# Fitting a helical minibinder to a GIY-YIG domain-containing protein

The site on this GIY-YIG domain-containing protein from Pseudomonadota posed a problem of mixed chemistry. Its helices, strands and loops placed hydrophobic side chains close to charged ones, so a binder had to cover nonpolar surface without cutting charges off from water or a partner.

Target sequence: MPAEPALWYLYLLECRNGSYYAGISNDVEARFQAHLAGKGAKYTRANPPVKVLAMRAYPDRAAASKAEWQLKRQPRERKLAWLALPDPM

Starting minibinder, 92 residues: HHQHDDADDDQDLADDMADIKQIKQDLKDAKASYAAALQGGGTEGMSPRERRVEIRLLKILVEQLKKMLKQAIKIYKKKLKKKLKKQKKKQQ

Predicted starting complex, target first:
């Protein structure tokens, strides 16, 4: 049986200090593990992700990259709503 | 010189305990988010595939925080044991 086609995901994380981090990946689990791993600073001084706020699937890297660019242009207070809507443009 | 190794050790232990407390709180919050996501909370508007990936990411967060907590406690206990050995040595 062929594997399901890999989708590219745009994800939005909240970090400990309340800031948001956005990224894209076709292997979100591995990427998220990398975000969590390898923090050399003491935990209270690090700014690790502490919440997964939202994610959306895209059919390829180009679509995810375009969406990432659009998300990053949104002010913080609009980012979550932007991702929840089916589609702006 | 004005900074001593004993003061650095005490601050390091206090920092490590603060880390442990923060990791415990983050773990509690992550477990709540994971439980809510399993019940459909906070994931409206997601496709079934997107929901499955979000749930997996929350599980990874919980598991990583558990590992970090265990390691942080292990490190703290080792440092405390070394400090107690130093104190015994000075009393002799």
């Amino acid at each position: 049986m062929p594997a399901e086609p890999a989708l590219w995901y745009l994800y939005l994380l909240e970090c400990r200090n309340g800031s948001y981090y956005a990224g894209i990946s076709n292997d979100v689990e591995a990427r998220f593990q990398a975000h969590l791993a390898g923090k050399g600073a003491k935990y209270t001084r690090a700014n690790p992700p502490v919440k997964v706020l939202a994610m959306r699937a895209y059919p390829d890297r180009a679509a995810a990259s375009k969406a990432e660019w659009q998300l990053k242009r949104q002010p913080r207070e609009r980012k979550l709503a932007w991702l929840a809507l089916p589609d702006p443009m | 010189h004005h900074q001593h190794d004993d003061a650095d050790d005490d601050q390091d232990l206090a920092d490590d305990m603060a880390d442990i407390k923060q990791i415990k709180q983050d773990l509690k919050d992550a477990k709540a988010s994971y439980a809510a996501a399993l019940q459909g909370g906070g994931t409206e508007g997601m496709s079934p595939r997107e929901r499955r990936v979000e749930i997996r990411l929350l599980k990874i967060l919980v598991e990583q925080l558990k590992k970090m907590l265990k390691q942080a406690i292990k490190i703290y206990k080792k440092k405390l044991k070394k400090k107690l050995k130093k104190q015994k040595k000075k009393q002799q």

All structures were predicted, and every effect came from comparing computed interfaces rather than from measurement. Each candidate was made by mutating the template, the best binder so far. Initially, binder helix 1 lay against target Arg16, Lys42 and Tyr43, while helix 2 ran across target Tyr9, Glu29, Phe32, Val52 and Met55.

## p.Arg56Ala and p.Ile60Trp

Together, p.Arg56Ala and p.Ile60Trp were predicted to impair binding. In helix 2, Arg56 had formed a salt bridge with target Glu29, and Ile60 had rested against target Glu29 and Phe32. The candidate could not be placed reliably. Either the missing charge or the bulky indole could have been responsible.

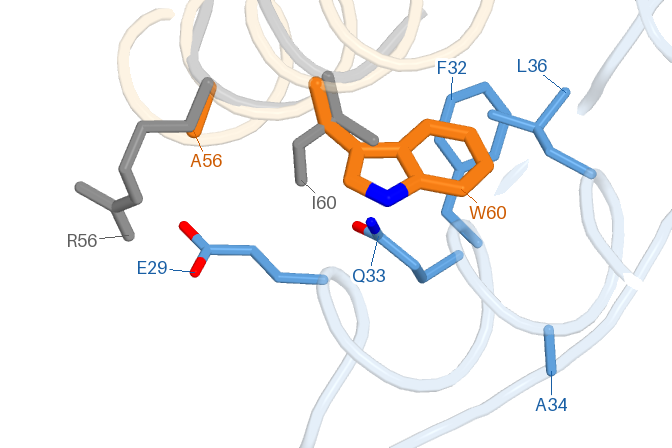
Mutations p.Arg56Ala and p.Ile60Trp on the template's pose, with old side chains gray, new ones orange and target residues, including Glu29 and Phe32, blue. Here and below, any dashes link polar atoms that lie close in one sampled model; the text follows the consensus of the predictions, so the two can differ.

## p.Asp15Trp and p.Ile23Pro

The candidate carrying p.Asp15Trp and p.Ile23Pro ranked lower. In helix 1, Asp15 had touched target Lys42, and Ile23 target Tyr43. No dependable binding pose emerged. Proline tends to disrupt helices, although its effect was not separated from that of the tryptophan.

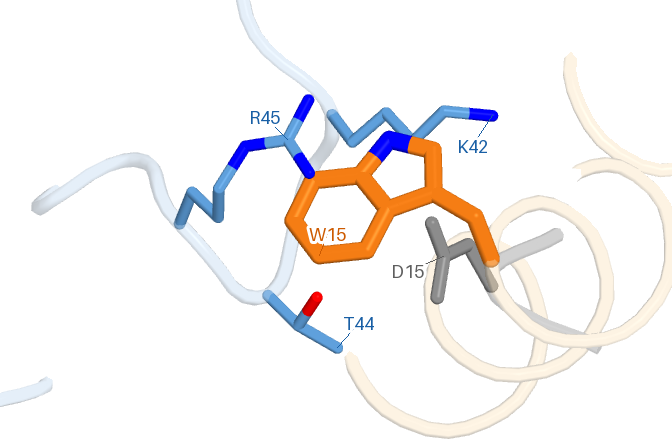
Mutation p.Asp15Trp overlaid on the template's pose near target Lys42, Thr44 and Arg45.

## p.Glu50Leu

With p.Glu50Leu, the ranking was essentially unchanged, and the template stayed. Glu50 in helix 2 had contacted target Arg56 and hydrogen-bonded to the backbone of target Ala57. Leucine instead met target Tyr9 and Met55, apparently an even trade of polar contact for hydrophobic packing.

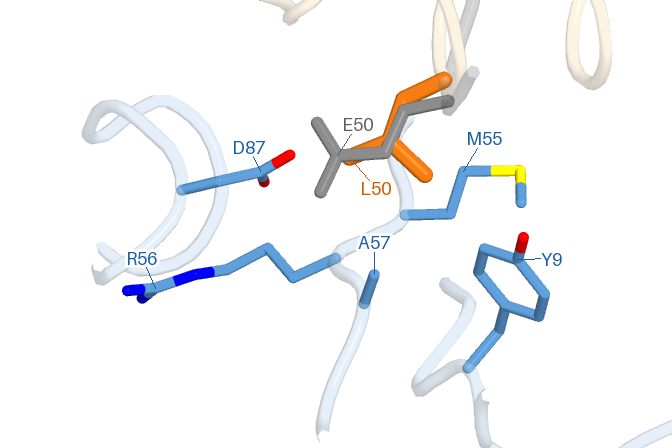
Mutation p.Glu50Leu among target Tyr9, Met55, Arg56 and Ala57.

## p.Gln64Phe

The p.Gln64Phe candidate came out behind in the prediction. Gln64 in helix 2 had leaned on target Leu36, but phenylalanine left the binder's placement uncertain. Despite that hydrophobic neighbor, a rigid ring may have fitted less easily than a flexible, polar side chain.

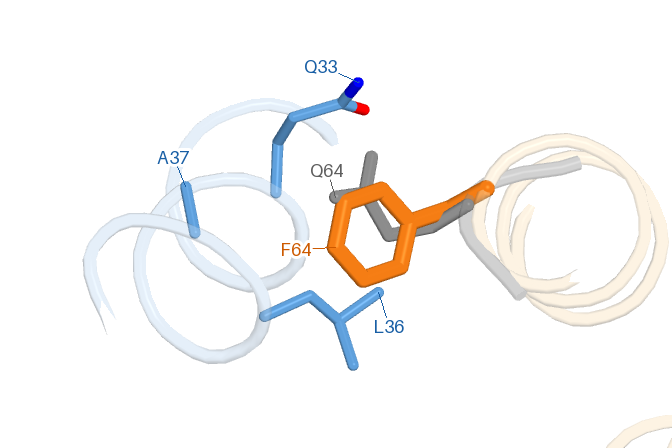
Mutation p.Gln64Phe on the template's pose beside target Gln33, Leu36 and Ala37.

## p.Val53Arg

The p.Val53Arg candidate was predicted to bind worse. Val53 in helix 2 had nestled against target Tyr9 and Met55, and arginine yielded no trustworthy pose. A long, charged side chain was probably hard to accommodate on this largely nonpolar surface.

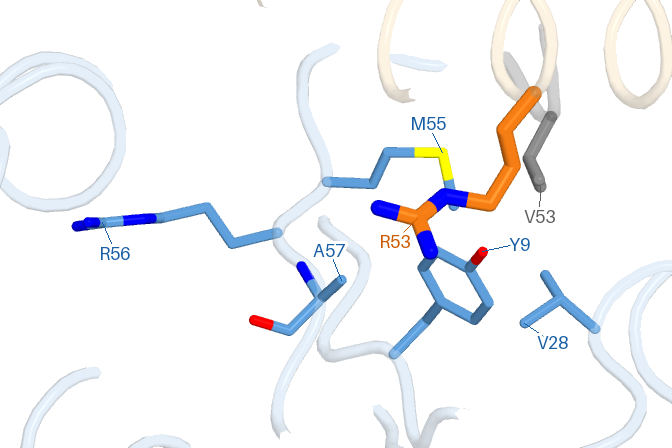
Mutation p.Val53Arg superimposed on the template's pose near target Tyr9, Val28 and Met55.

## p.Ile60Tyr

The p.Ile60Tyr candidate ranked lower. Isoleucine had contacted target Glu29 and Phe32, whereas tyrosine gave no reliable arrangement. Alongside the earlier tryptophan pair, this suggested limited room for an aromatic ring at binder position 60.

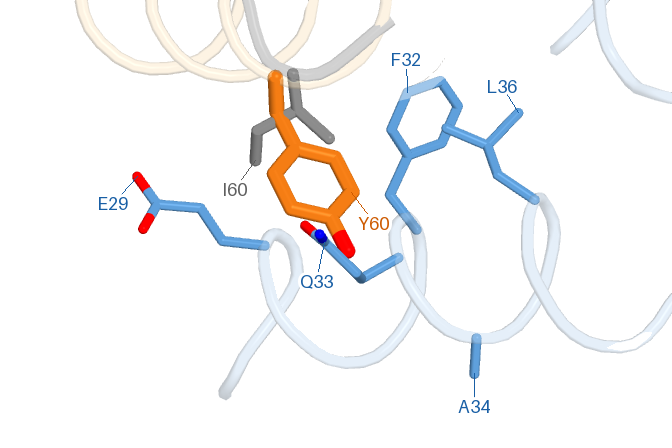
Mutation p.Ile60Tyr on the template's pose beside target Glu29, Phe32 and Gln33.

## p.Arg56Tyr

The p.Arg56Tyr mutation was predicted to impair binding. It removed the positive charge that had paired with target Glu29, and the resulting pose was uncertain. Both candidates lacking Arg56 had fallen behind, consistent with a useful role for that salt bridge.

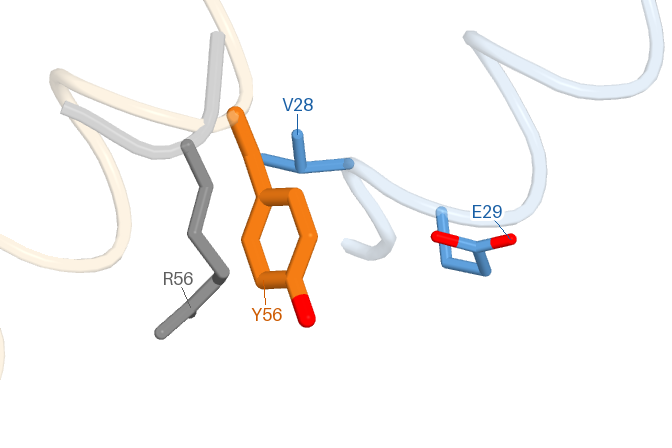
Mutation p.Arg56Tyr beside target Val28 and Glu29.

## p.Asp19Met

With p.Asp19Met, the binder came out behind in the prediction. Asp19 in helix 1 had touched target Lys42 and hydrogen-bonded to the target's Tyr43 and Thr44 backbone and Thr44 side chain. Methionine gave no convincing pose, plausibly because its thioether could not replace a carboxylate's polar interactions.

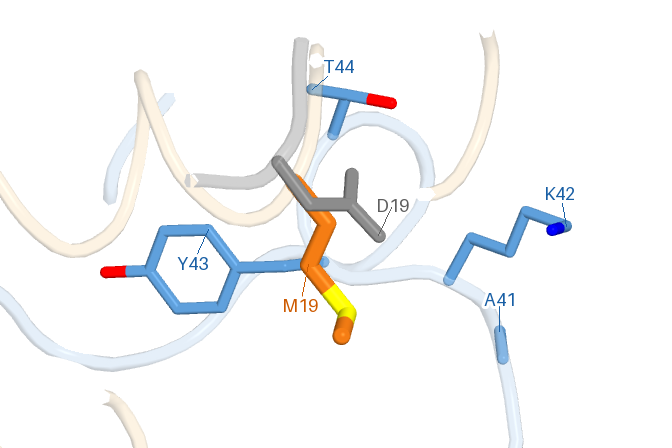
Mutation p.Asp19Met overlaid on the template's pose near target Lys42, Tyr43 and Thr44.

## p.Glu50Thr

The p.Glu50Thr candidate ranked higher and became the template. Threonine exchanged the contacts with target Arg56 and Ala57 for target Tyr9 and Met55. Elsewhere, binder Leu57 reached target Met55 and binder Leu65 reached target Tyr43, while binder Glu54 drew away from target Val52. Leucine at position 50 had found the same partners without benefit, so threonine's smaller size may have helped the helix settle.

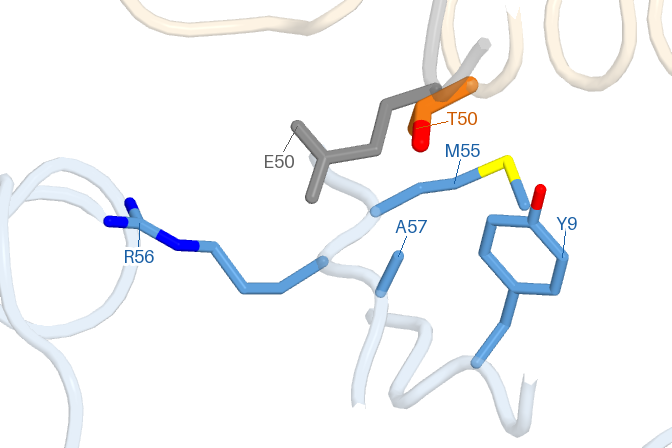
Mutation p.Glu50Thr among target Tyr9, Met55, Arg56 and Ala57.

## p.Asp15Glu and p.Val53Ile

The combination of p.Asp15Glu and p.Val53Ile was predicted to bind far worse. Glu15 still touched target Lys42, while Ile53 kept target Met55 but lost target Tyr9. Binder Thr50 also lost that tyrosine, binder Leu65 left target Tyr43, and binder Arg49 lost its salt bridge to target Glu4. A bridge gained between binder Asp26 and target Arg16 evidently did not compensate. Neither mutation could be blamed individually.

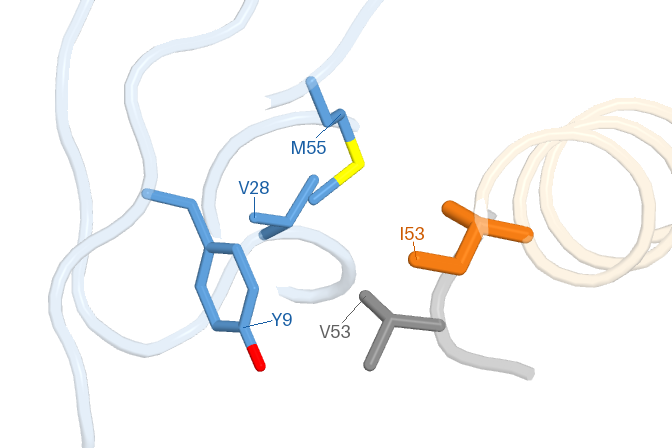
Mutation p.Val53Ile near target Tyr9, Val28 and Met55.

## p.Glu54Phe

The p.Glu54Phe mutation was predicted to improve binding and was carried forward. Glu54 in helix 2 had only grazed target Val52 and Met55, whereas phenylalanine lay against both. The ring probably covered these hydrophobic strand residues better than a carboxylate that favored water.

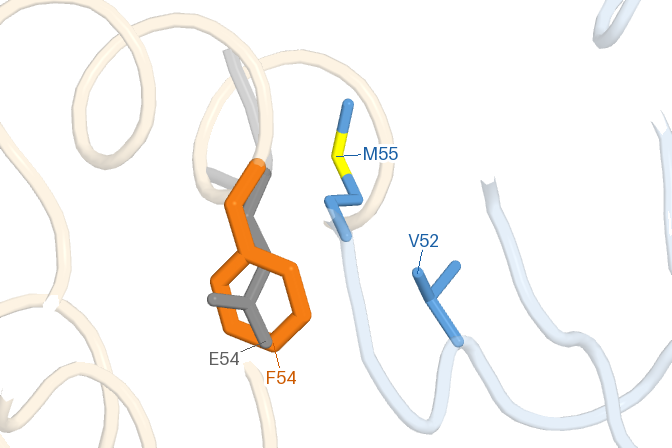
Mutation p.Glu54Phe beside target Val52 and Met55.

## p.Asp19Glu

The p.Asp19Glu candidate came out ahead in the prediction and became the template. Longer by one methylene, Glu19 gave up the contacts with target Lys42, Tyr43 and Thr44 for a salt bridge with target Arg16. Binder Asp12 and Asp16 lost their bridges to target Lys42, binder Gln22 left target Tyr43, and binder Leu61 gained target Lys51. The new arrangement apparently outweighed those losses.

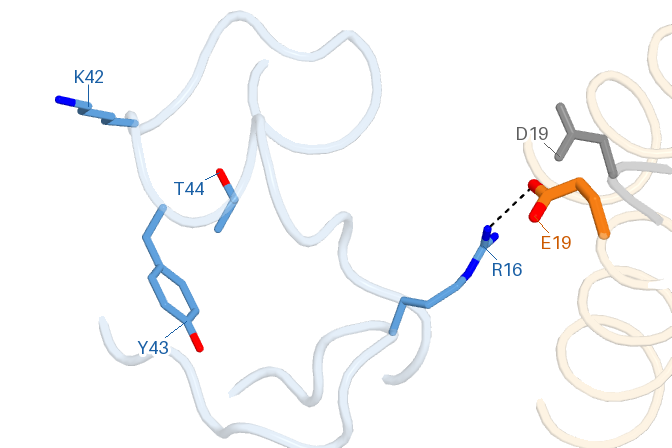
Mutation p.Asp19Glu with target Arg16, Lys42, Tyr43 and Thr44.

## p.Leu58Phe

With p.Leu58Phe, the binder ranked lower. This helix 2 position contacted target Val52 before and after, while binder Phe54 gained target Ala54 and binder Ile60 gained target Glu29. The added contacts did not explain the decline.

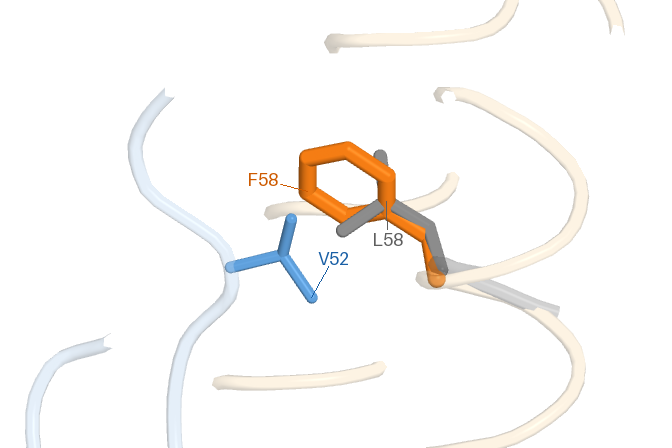
Mutation p.Leu58Phe beside target Val52.

## p.Phe54Trp

The p.Phe54Trp candidate was predicted to bind worse. Tryptophan retained target Val52 and Met55 and extended to target Leu53 and Ala54. Wider coverage did not help, perhaps because the larger ring fitted less comfortably, though the contacts showed no clear cause.

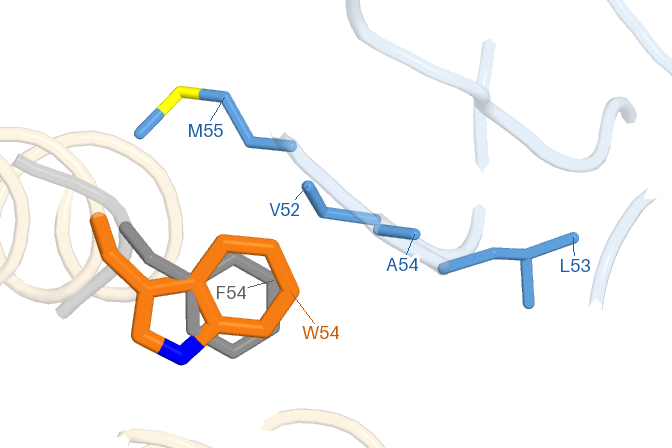
Mutation p.Phe54Trp along target Val52, Leu53, Ala54 and Met55.

## p.Leu61Tyr

The p.Leu61Tyr candidate came out far behind in the prediction. In helix 2, tyrosine kept target Phe32 and Val50 but traded target Lys51 for Leu36, and binder Ile60 gained target Glu29. In helix 1, Glu19 lost its bridge to target Arg16, and Asp26 left target Val50. The larger side chain may have displaced the neighboring binder helix.

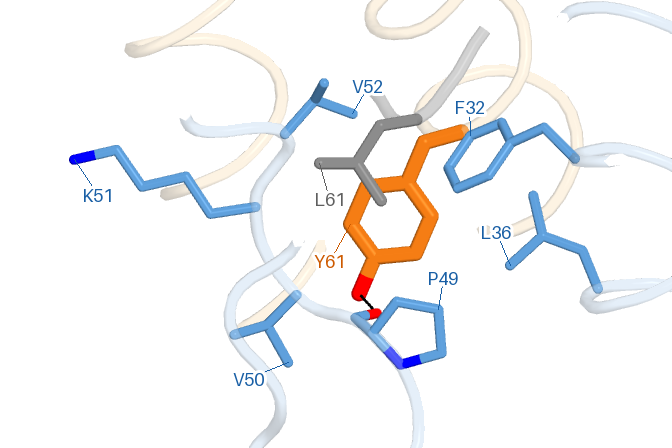
Mutation p.Leu61Tyr among target Phe32, Leu36, Val50 and Lys51.

## p.Arg49His

The p.Arg49His candidate ranked about level with the template and was not retained. Arg49 in helix 2 had bridged to target Glu4, touched target Leu7 and hydrogen-bonded to the backbone of target Pro5. Histidine instead hydrogen-bonded to target Tyr9, seemingly an adequate substitute.

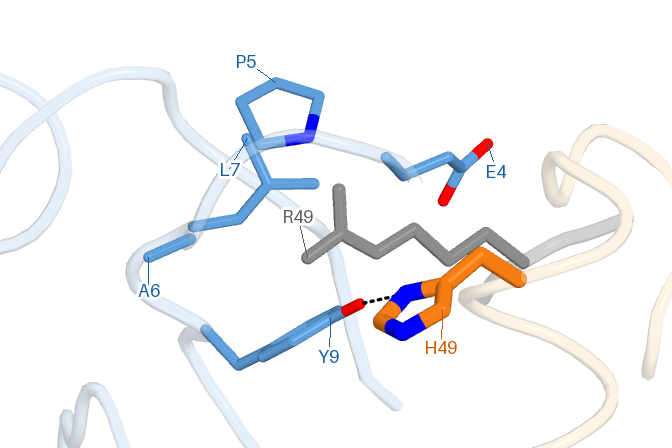
Mutation p.Arg49His near target Glu4, Pro5, Leu7 and Tyr9.

## p.Arg49Leu and p.Thr50Glu

Pairing p.Arg49Leu with p.Thr50Glu was predicted to impair binding. Leu49 lost arginine's polar contacts and merely brushed target Leu7 and Tyr9. Glu50 left target Tyr9 and returned to target Arg56 and Ala57. Reversing the earlier threonine gain might have been enough, so leucine's contribution remained unresolved.

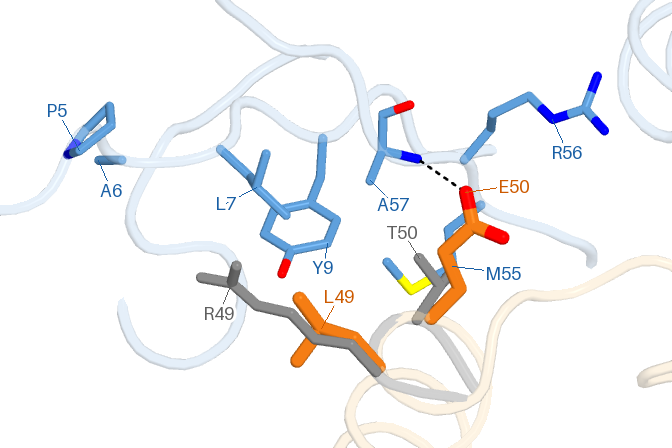
Mutations p.Arg49Leu and p.Thr50Glu near target Leu7, Tyr9, Arg56 and Ala57.

## p.Asp26Glu and p.Ile60Met

The candidate with p.Asp26Glu and p.Ile60Met was predicted to bind better, and both mutations were kept. Glu26 in helix 1 preserved the salt bridge to target Arg16 and the contact with target Val50. Met60, like isoleucine in the template, lay against target Phe32 and Gln33. Longer, more flexible side chains may have reached the same partners more easily, but neither mutation was tested alone.

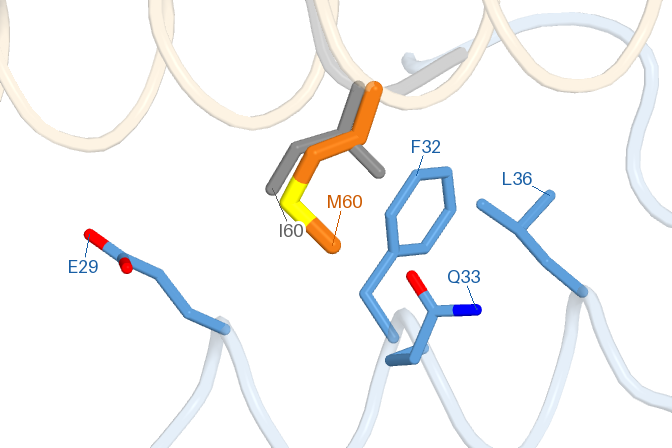
Mutation p.Ile60Met among target Glu29, Phe32, Gln33 and Leu36.

## p.Arg49Gln and p.Val53Ile

Together, p.Arg49Gln and p.Val53Ile left predicted binding about the same, and neither was kept. Gln49 exchanged contacts with target Pro5 and Leu7 for a hydrogen bond to target Tyr9. Ile53 retained target Met55 and added target Tyr9. Isoleucine was therefore tolerated in this setting, despite the large decline in its earlier pairing.

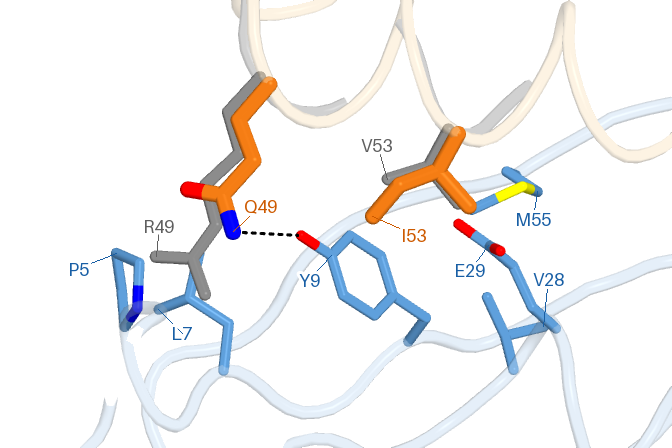
Mutations p.Arg49Gln and p.Val53Ile near target Pro5, Leu7, Tyr9 and Met55.

## The design with p.Asp19Glu, p.Asp26Glu, p.Glu50Thr, p.Glu54Phe and p.Ile60Met

The best design carried these five mutations, ranked far higher than the start and had a confidently predicted interface.

Final sequence: HHQHDDADDDQDLADDMAEIKQIKQELKDAKASYAAALQGGGTEGMSPRTRRVFIRLLKMLVEQLKKMLKQAIKIYKKKLKKKLKKQKKKQQ

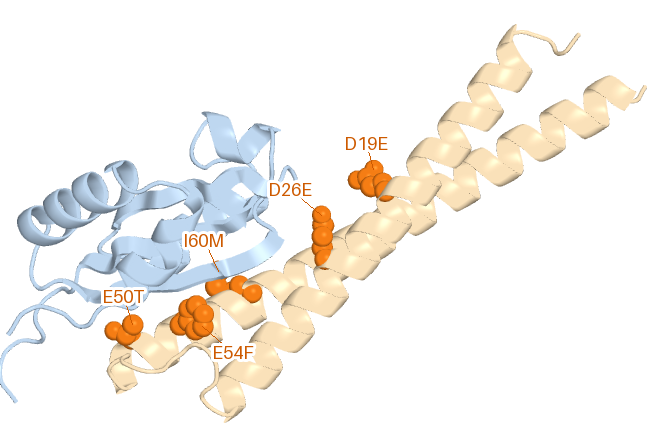
The whole final complex, with the target pale blue, the binder pale orange and side chains differing from the start as orange spheres.

The predictions favored a hydrophobic face on binder helix 2. At its center, Leu57, which was never varied, touched target Val28, Glu29, Phe32, Val52 and Met55. Binder Val53, Phe54 and Leu58 covered the target strand around Val52 and Met55, while binder Met60 and Leu61 met target Phe32. Compact threonine was preferred at binder position 50, beside target Tyr9.

Around that face, they favored complementary charges: binder Glu19 and Glu26 against target Arg16, and binder Arg56 against target Glu29. Binder position 49 accepted several side chains capable of hydrogen bonding. Support for Glu26 and Met60 applied only to the pair.

The predictions argued against aromatic rings at binder positions 56, 58, 60, 61 and 64, arginine at 53, and methionine in place of the acid at 19. An added ring helped only at position 54, where phenylalanine replaced a poorly engaged glutamate, and even there tryptophan ranked below phenylalanine.